Nanobody design against an Actinomycetes universal stress protein

The target was a universal stress protein from Actinomycetes, or possibly one domain of it: MTVAVAYDAKPEGRAAVEAALEWAGLHETSVVVLHVEETGRAGTAGVAATPAAVRAVETQIETIAASRLGQPAPTWSVVSSTAAGDVASILLQLAAKSGAELLVVGSRRRSEIGKFFLGRVAQRVLLDSPVPVLVVKTE

The starting binder was a 116-residue nanobody: EVQLVESGGGQVETGGSLRLSCQASGSISGIYFMAWFRQRPGKEREFVATIIISSGGTTYGSSVKGRFTISRDNAKSTVYLQMNSLKPEDTAVYYCYAYALFNHSWGQGTQVTVSS

Modelled complex:
């Protein structure tokens, strides 16, 4: 059983990883961290990232996991890929390939309107995900 | 802080039903999901059921799937566990859990005893 989480280096991405690690530790499952790099070249879409790119993300996830002192550390891994335009499609494809039963995404609340707004990728994930989606909001 | 108070535990015969309640109070607006766990005699705490507060999406442990139902009443800040077709193996202390970003809370537990 696996929890997938969409990650970038923004506060909402880091919060999503924290929530995914908590869920996985609690449910005794593993985490797959999905990182998608947007490119303008269709020939590189869906191509696995280099080992160096994967390692850079792993270092960031290690920092987040280490901050959860006193908690069991669930098994986690990073999958990084490229997309030409449709990041949401690649995220959903990677989540499905991992066998994930939950997809975690982050979003930042828009204070001007007092309402929660999803980014374009998160909206597509919510509409198209075949599994439950946990949306983690940050201010 | 989030405080959790469980209720509804007790004794019931095999095949019977019970409904547990967990009421959340305090800083409850940030709760993302709530769950039930149980600790059977001599065993480690194990997962029973989870509900995502915003969507109502649920996940169940394999030993209770089909017999137990987790639900919520957001107006009362309360999560329920309906336990049907109870077996002696369901005898345990049942704990409520809540996750709010970077923080979590456990209830004190409620005893459920299923007699033959």
């Amino acid at each position: 059983m696996t929890v997938a989480v969409a990650y970038d280096a923004k506060p909402e991405g880091r919060a999503a990883v924290e929530a995914a690690l908590e869920w996985a530790g609690l449910h005794e499952t593993s985490v797959v961290v999905l990182h998608v790099e947007e490119t303008g070249r269709a020939g590189t879409a869906g191509v696995a990232a280099t080992p160096a790119a994967v390692r850079a993300v792993e270092t960031q996830i290690e920092t987040i996991a280490a901050s959860r002192l006193g908690q069991p550390a669930p098994t986690w891994s990073v999958v990084s890929s490229t997309a030409a335009g449709d990041v949401a499609s690649i995220l959903l494809q990677l989540a499905a390939k991992s066998g994930a039963e939950l997809l975690v995404v982050g979003s930042r609340r828009r204070s001007e309107i007092g309402k929660f707004f999803l980014g374009r990728v998160a909206q597509r994930v919510l509409l198209d995900s075949p599994v439950p989606v946990l949306v983690v909001k940050t201010e | 802080e989030v405080q959790l108070v469980e209720s509804g535990g007790g004794q019931v015969e095999t095949g019977g039903s019970l409904r547990l309640s967990c009421q959340a109070s305090g800083s409850i607006s940030g709760i993302y999901f709530m769950a039930w766990f149980r600790q059977r005699p001599g065993k480690e705490r194990e997962f029973v059921a989870t509900i995502i507060i915003s969507s109502g999406g649920t996940t169940y442990g394999s030993s209770v799937k089909g017999r137990f139902t987790i639900s919520r009443d957001n107006a009362k800040s309360t999560v329920y566990l309906q336990m049907n077709s109870l077996k002696p193996e369901d005898t345990a202390v049942y704990y409520c859990y809540a996750y709010a970003l970077f923080n979590h809370s456990w209830g004190q537990g409620t005893q459920v005893t299923v007699s033959s």

The nanobody began on a helical face of the target bearing Glu18, Ala19, Glu22, Trp23, Leu26 and His27, and also reached Ala15 and the strand carrying Leu134, Val136 and Lys137. Residues are numbered sequentially along each chain, with no antibody numbering scheme. All structures and binding effects here were computed, and none was measured. Each mutant was made from, and compared with, the best design up to that point, called the parent sequence. Changes always refer to the binder.

Mutant 1. Tyr99Asp + Leu101Met changed two CDR3 residues. Tyr99 had packed against target Ala19 and Glu22, and Leu101 against Ala15 and Val136. Modeling suggested much looser binding, and the parent sequence was kept. No reliable pose emerged. Asp99 may have hurt by replacing a broad ring with a negative charge beside an acidic helix.

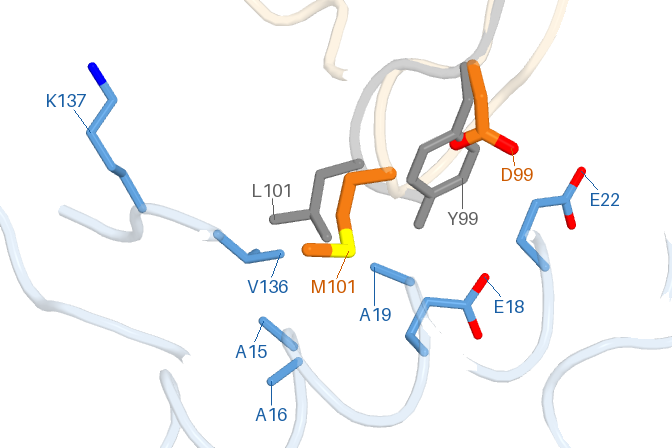
Tyr99Asp + Leu101Met on the parent's pose near target Ala15, Ala19, Glu22 and Val136, with old side chains gray, new ones orange and target residues blue. Each close-up shows one of several predicted models, with close polar atoms joined by dashes; the text counts only contacts that most of the models share.

Mutant 2. Tyr32Gly + Phe33Tyr + Tyr99Phe altered three aromatic residues. In CDR1, Tyr32 had lain against target Leu134 and Val136 and hydrogen-bonded to the Lys137 backbone, while Phe33 rested on Trp23 and Leu26. Tyr99 had covered Ala19 and Glu22. The predicted effect on binding was strongly negative. The mutant could not be placed with confidence, so even the two conservative ring swaps could not be cleared of blame.

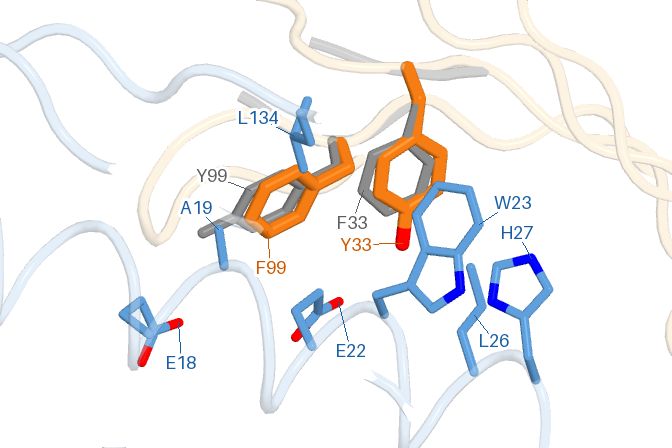
Phe33Tyr and Tyr99Phe on the parent's pose, with target Ala19, Glu22, Trp23 and Leu26.

Mutant 3. Tyr97Leu + His104Trp replaced two CDR3 residues that had hydrogen-bonded to target Glu22. Tyr97 had also touched Leu26. The result was a predicted loss of affinity, with no dependable model of the complex. Leucine cannot donate a side-chain hydrogen bond and tryptophan is much bulkier than histidine, so Glu22 may have lost both partners.

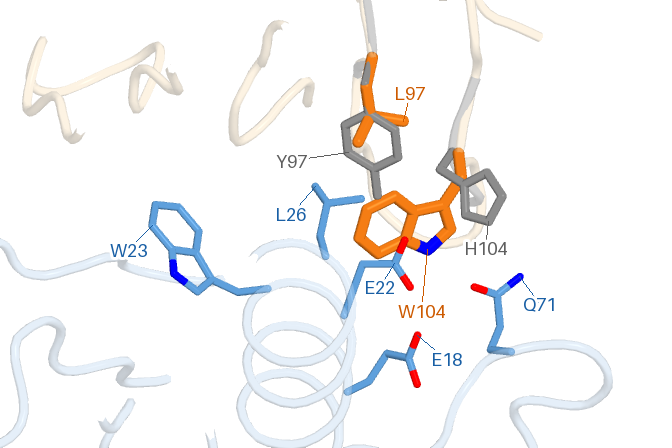
Tyr97Leu + His104Trp on the parent's pose, with target Glu22 and Leu26.

Mutant 4. Tyr99Val + His104Arg changed the ring lying over target Ala19 and Glu22 and the histidine bonded to Glu22. Against the target, this mutant showed a large drop in computed affinity. Its position was uncertain. Arginine can pair with glutamate, so the likelier problem was that a short, branched valine could not fill the space of Tyr99.

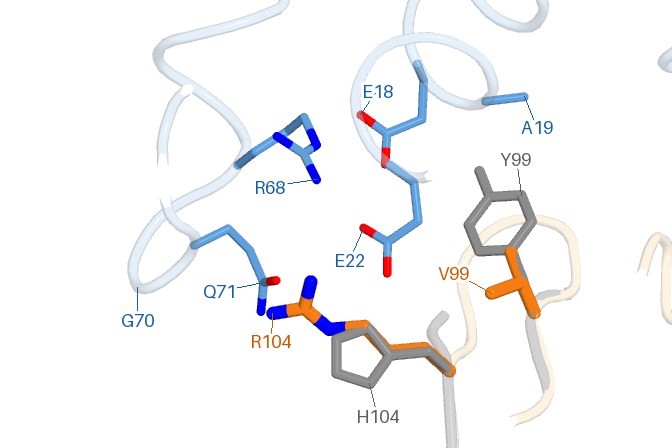
Tyr99Val + His104Arg on the parent's pose, with target Ala19, Glu22 and Arg68.

Mutant 5. Tyr32Gln + Phe33Met put flexible chains in place of the CDR1 rings, which had contacted the target strand (Leu134, Val136, Lys137) and helix (Trp23, Leu26), respectively. The calculation suggested that binding loosened greatly, and it gave no trustworthy pose. Methionine keeps the hydrophobicity of Phe33 but lacks its flat, rigid face, which may have mattered against Trp23.

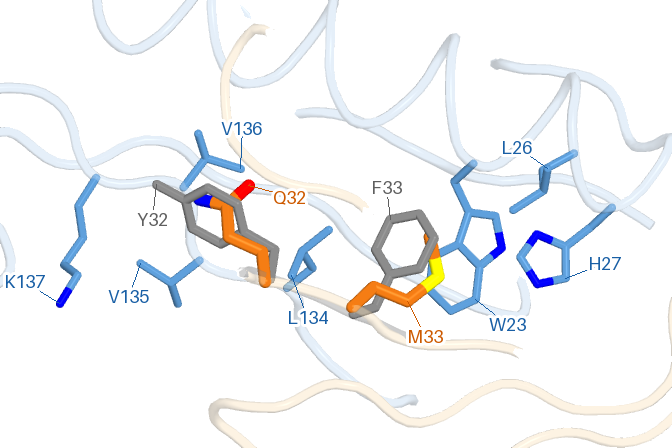
Tyr32Gln + Phe33Met on the parent's pose, with target Trp23, Leu26, Leu134 and Val136.

Mutant 6. Thr59Asp + Tyr99Asp added two acidic residues. Thr59, in CDR2, had only grazed target Trp23, whereas Tyr99 had sat against Ala19 and Glu22. The effect on modeled binding was strongly negative, and the binder found no well-defined position. Asp99 was shared with mutant 1, which strengthened the suspicion that it was unsuited to this acidic helix.

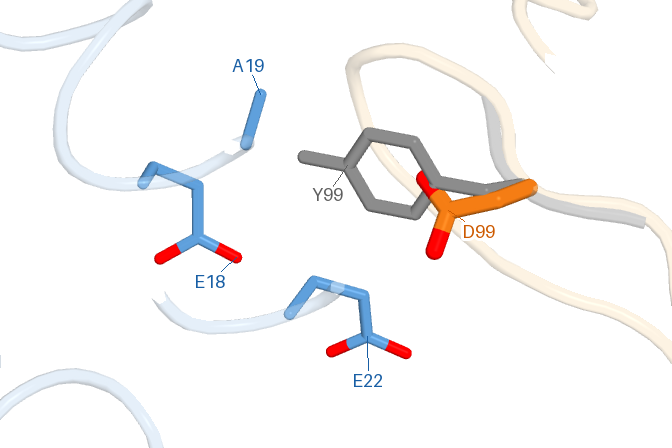
Tyr99Asp on the parent's pose, with target Glu18, Ala19 and Glu22.

Mutant 7. Tyr32Asp + Leu101Asn put small polar residues at two positions that had packed on target Val136. Tyr32 had also contacted Leu134 and Lys137, and Leu101 had touched Ala15. Predicted affinity fell sharply. There was no credible pose to inspect, but removing both side chains from Val136 may have cost more than this parent's other contacts could make up.

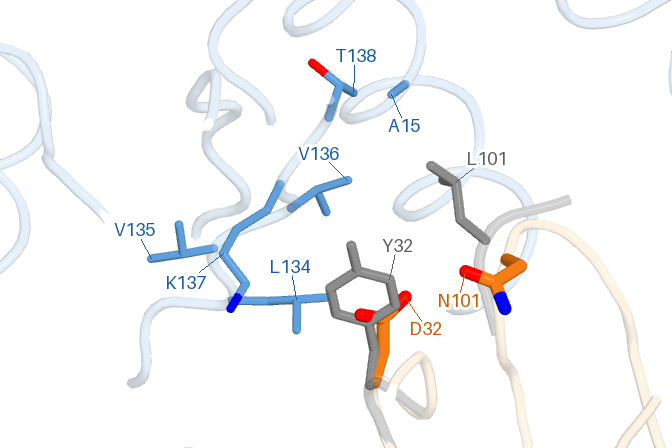
Tyr32Asp + Leu101Asn on the parent's pose, with target Ala15, Leu134, Val136 and Lys137.

Mutant 8. Tyr32Thr + Phe33Gln + Tyr99Trp removed the CDR1 rings from the target strand and from Trp23 and Leu26, and enlarged the ring over Ala19 and Glu22. This mutant lost a great deal of computed affinity and could not be docked convincingly. Polar Gln33 was probably a poor match for a hydrophobic patch, and Trp99 may have been too large.

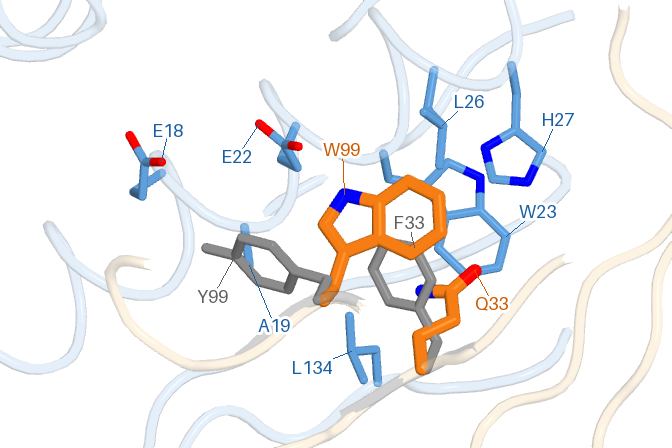
Phe33Gln and Tyr99Trp on the parent's pose, with target Ala19, Glu22, Trp23 and Leu26.

Mutant 9. Tyr99Arg + Phe102Lys + His104Arg added three positive charges to CDR3. Tyr99 had packed on target Ala19 and Glu22, Phe102 on Ala15 and Glu18, and His104 had bonded to Glu22. Modeling suggested looser binding and left the pose unresolved. Charge complementary to the helix apparently did not make up for the lost aromatic packing. The starting design remained the parent sequence.

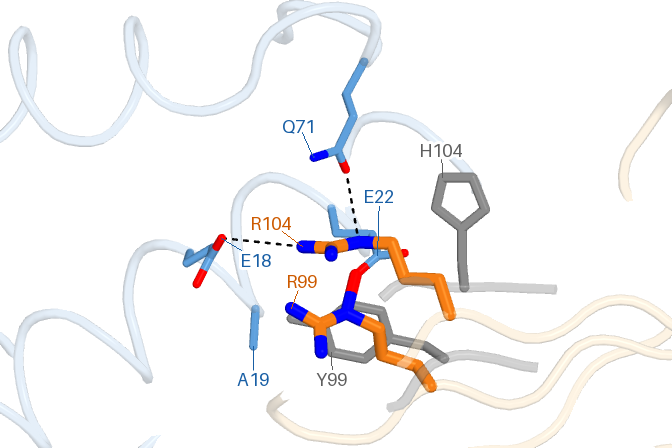
Tyr99Arg and His104Arg, with target Glu18, Ala19 and Glu22.

Mutant 10. Leu101Asn + Phe102Gly + His104Arg replaced the CDR3 side chains that had touched target Ala15 and Val136, Ala15 and Glu18, and Glu22, respectively. The predicted effect on binding was positive, and this became the parent sequence. Arg104 lay along target Glu22, formed a salt bridge with it and hydrogen-bonded to the Leu69 backbone, although it came close to the like-charged Arg68. Asn101 only brushed Ala15, Gly102 made no lasting contact, and binder Tyr32 lost its packing on Leu134. Arg104 was the plausible source of the gain, though it was not tested alone. Unlike in mutants 4 and 9, it was here accompanied by an intact Tyr99.

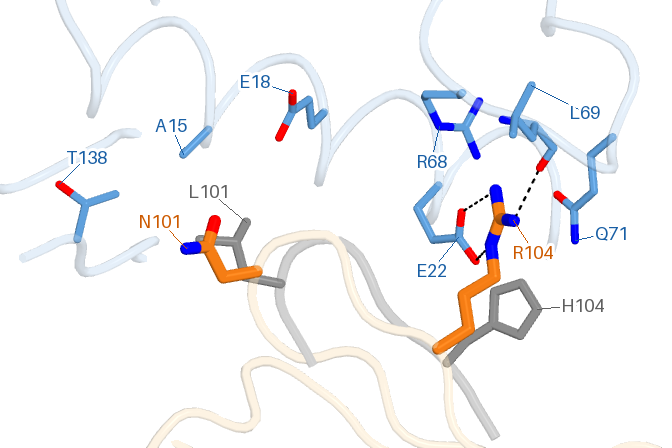
His104Arg and Leu101Asn, with target Ala15, Glu22, Arg68 and Leu69.

Mutant 11. Tyr99Trp + Asn101Phe enlarged the ring on target Ala19 and Glu22 and added another where Asn101 had skimmed Ala15. The outcome was a large predicted loss of affinity, and the parent sequence stood. No pose was reliable. As in mutant 8, tryptophan may not have fitted at position 99, although Phe101 could also have crowded the loop.

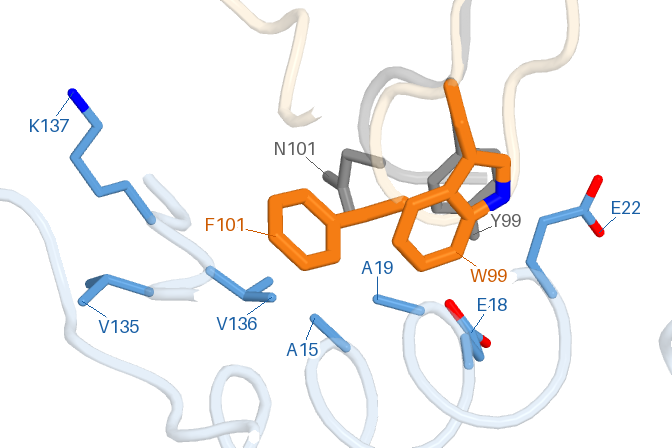
Tyr99Trp + Asn101Phe on the parent's pose, with target Ala15, Ala19, Glu22 and Val136.

Mutant 12. Tyr97Arg + Tyr99Leu replaced both CDR3 tyrosines. Tyr97 had hydrogen-bonded to target Glu22 and packed on it and Leu26, while Tyr99 lay on Ala19 and Glu22. Computed affinity was far lower, and the mutant was dropped. Its placement was doubtful, but a possible salt bridge and an aliphatic chain seemed poor substitutes for two rings seated against the helix.

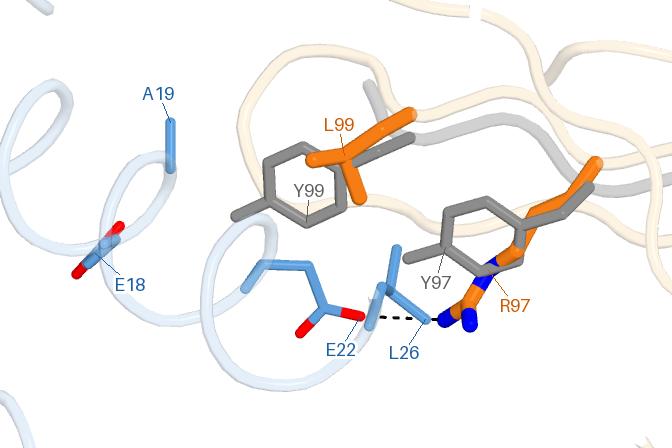
Tyr97Arg + Tyr99Leu, with target Ala19, Glu22 and Leu26.

Mutant 13. Ser29Asp + Gly57Phe changed a CDR1 and a CDR2 residue, neither of which had made steady contact with the target. The modeled complex suggested much tighter binding, and both changes were carried forward. Phe57 packed against target Trp23 and Pro132, while Asp29 still had no steady partner. Binder Thr59 now packed on Trp23 and hydrogen-bonded to His27, and Thr50 lost its own bond to His27. The new ring probably helped by extending the hydrophobic interface, although its effect was not separated from that of Asp29.

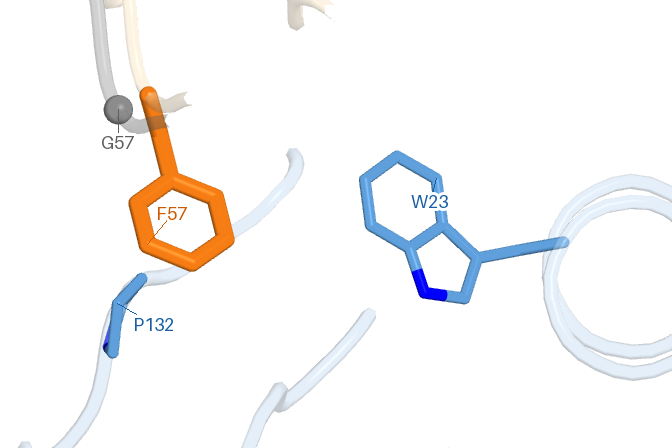
Gly57Phe, with target Trp23 and Pro132.

Mutant 14. Tyr32Asp + Asn103Arg changed one residue each in CDR1 and CDR3. Tyr32 had packed on target Val136 and bonded to the Lys137 backbone, and Asn103 had made no stable contact. The effect on predicted binding was positive, giving a new parent sequence. Asp32 kept both contacts, and Arg103 remained free of the target. The backbone of binder Asp29 gained a hydrogen bond to Lys137 and Thr50 regained its bond to His27, while Phe33 no longer packed on Glu22, nor Phe57 on Trp23. The smaller residue may have let CDR1 settle against the strand. Asp32 and Asn101 had fared badly together in mutant 7, so their value apparently depended on the surrounding sequence.

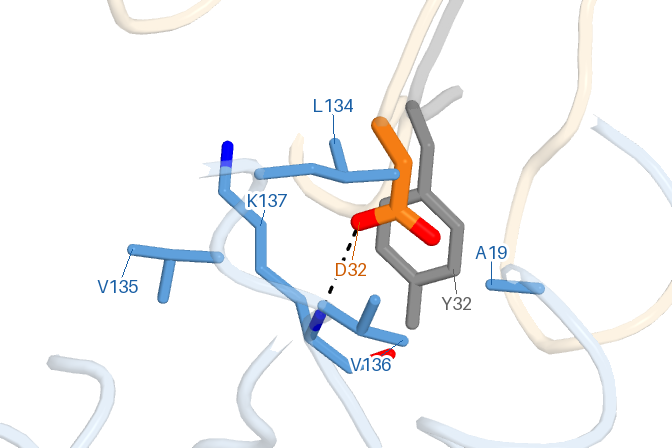
Tyr32Asp, with target Leu134, Val136 and Lys137.

Mutant 15. Asp32Tyr + Ile52Val restored the CDR1 ring and shortened a CDR2 side chain. Asp32 had contacted target Val136 and the Lys137 backbone, and Ile52 had packed on Trp23 and Leu134. The result was a predicted loss of affinity, so neither change was kept. Tyr32 retained the strand contacts and added Ala19, Phe33 returned to Glu22, and Phe57 touched Trp23 and Leu102. However, Val52 no longer reached Leu134, and the Asp29 backbone bond to Lys137 disappeared. Either loss could have outweighed the added packing.

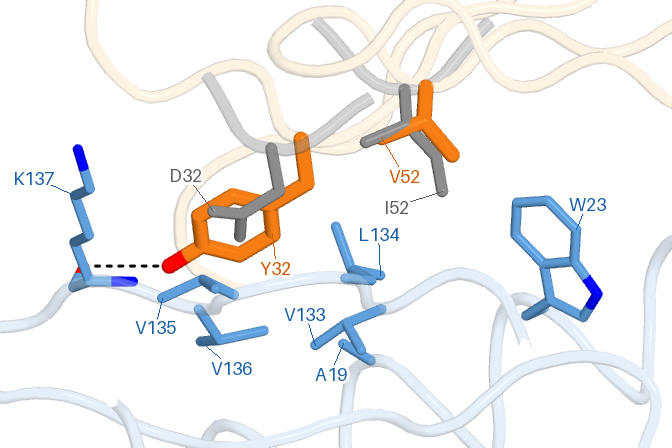
Asp32Tyr + Ile52Val, with target Ala19, Trp23, Leu134, Val136 and Lys137.

The best design overall was mutant 14, carrying Ser29Asp + Tyr32Asp + Gly57Phe + Leu101Asn + Phe102Gly + Asn103Arg + His104Arg. It had a confidently modeled interface and was predicted to bind far better than the starting nanobody.

Final sequence: EVQLVESGGGQVETGGSLRLSCQASGSIDGIDFMAWFRQRPGKEREFVATIIISSGFTTYGSSVKGRFTISRDNAKSTVYLQMNSLKPEDTAVYYCYAYANGRRSWGQGTQVTVSS

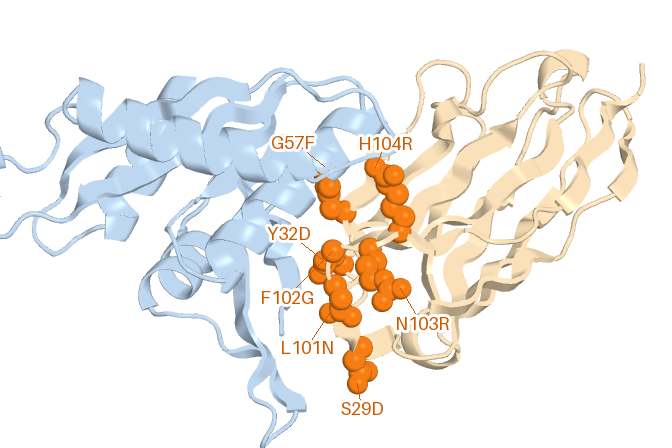
The final complex, with the target pale blue, the binder pale orange and side chains that differ from the start as orange spheres.

The predictions favored a binder that surrounded target Glu22 with rings and hydrogen-bond donors: Tyr97 bonded to it, Tyr99 covered it and Ala19, and Arg104 supplied a salt bridge. They also favored hydrophobic side chains on target Trp23, Leu26, Leu134 and Pro132, provided by Phe33, Ile52, Phe57 and framework Phe37. Target His27 was met by framework Phe47 and by hydrogen bonds from Thr50 and Thr59. On the strand, a small Asp32 sufficed against Val136, with the backbones of binder Asp29 and Ile31 bonding to Lys137. Large hydrophobic residues were not needed at binder positions 101 and 102.

The predictions argued against replacing Tyr99, whether with a charged, aliphatic or other aromatic residue, and against replacing Tyr97 or Phe33. Shortening Ile52 was also suspect. None of these positions was changed alone, so the evidence was strongest for Tyr99, where losses recurred with many different accompanying changes.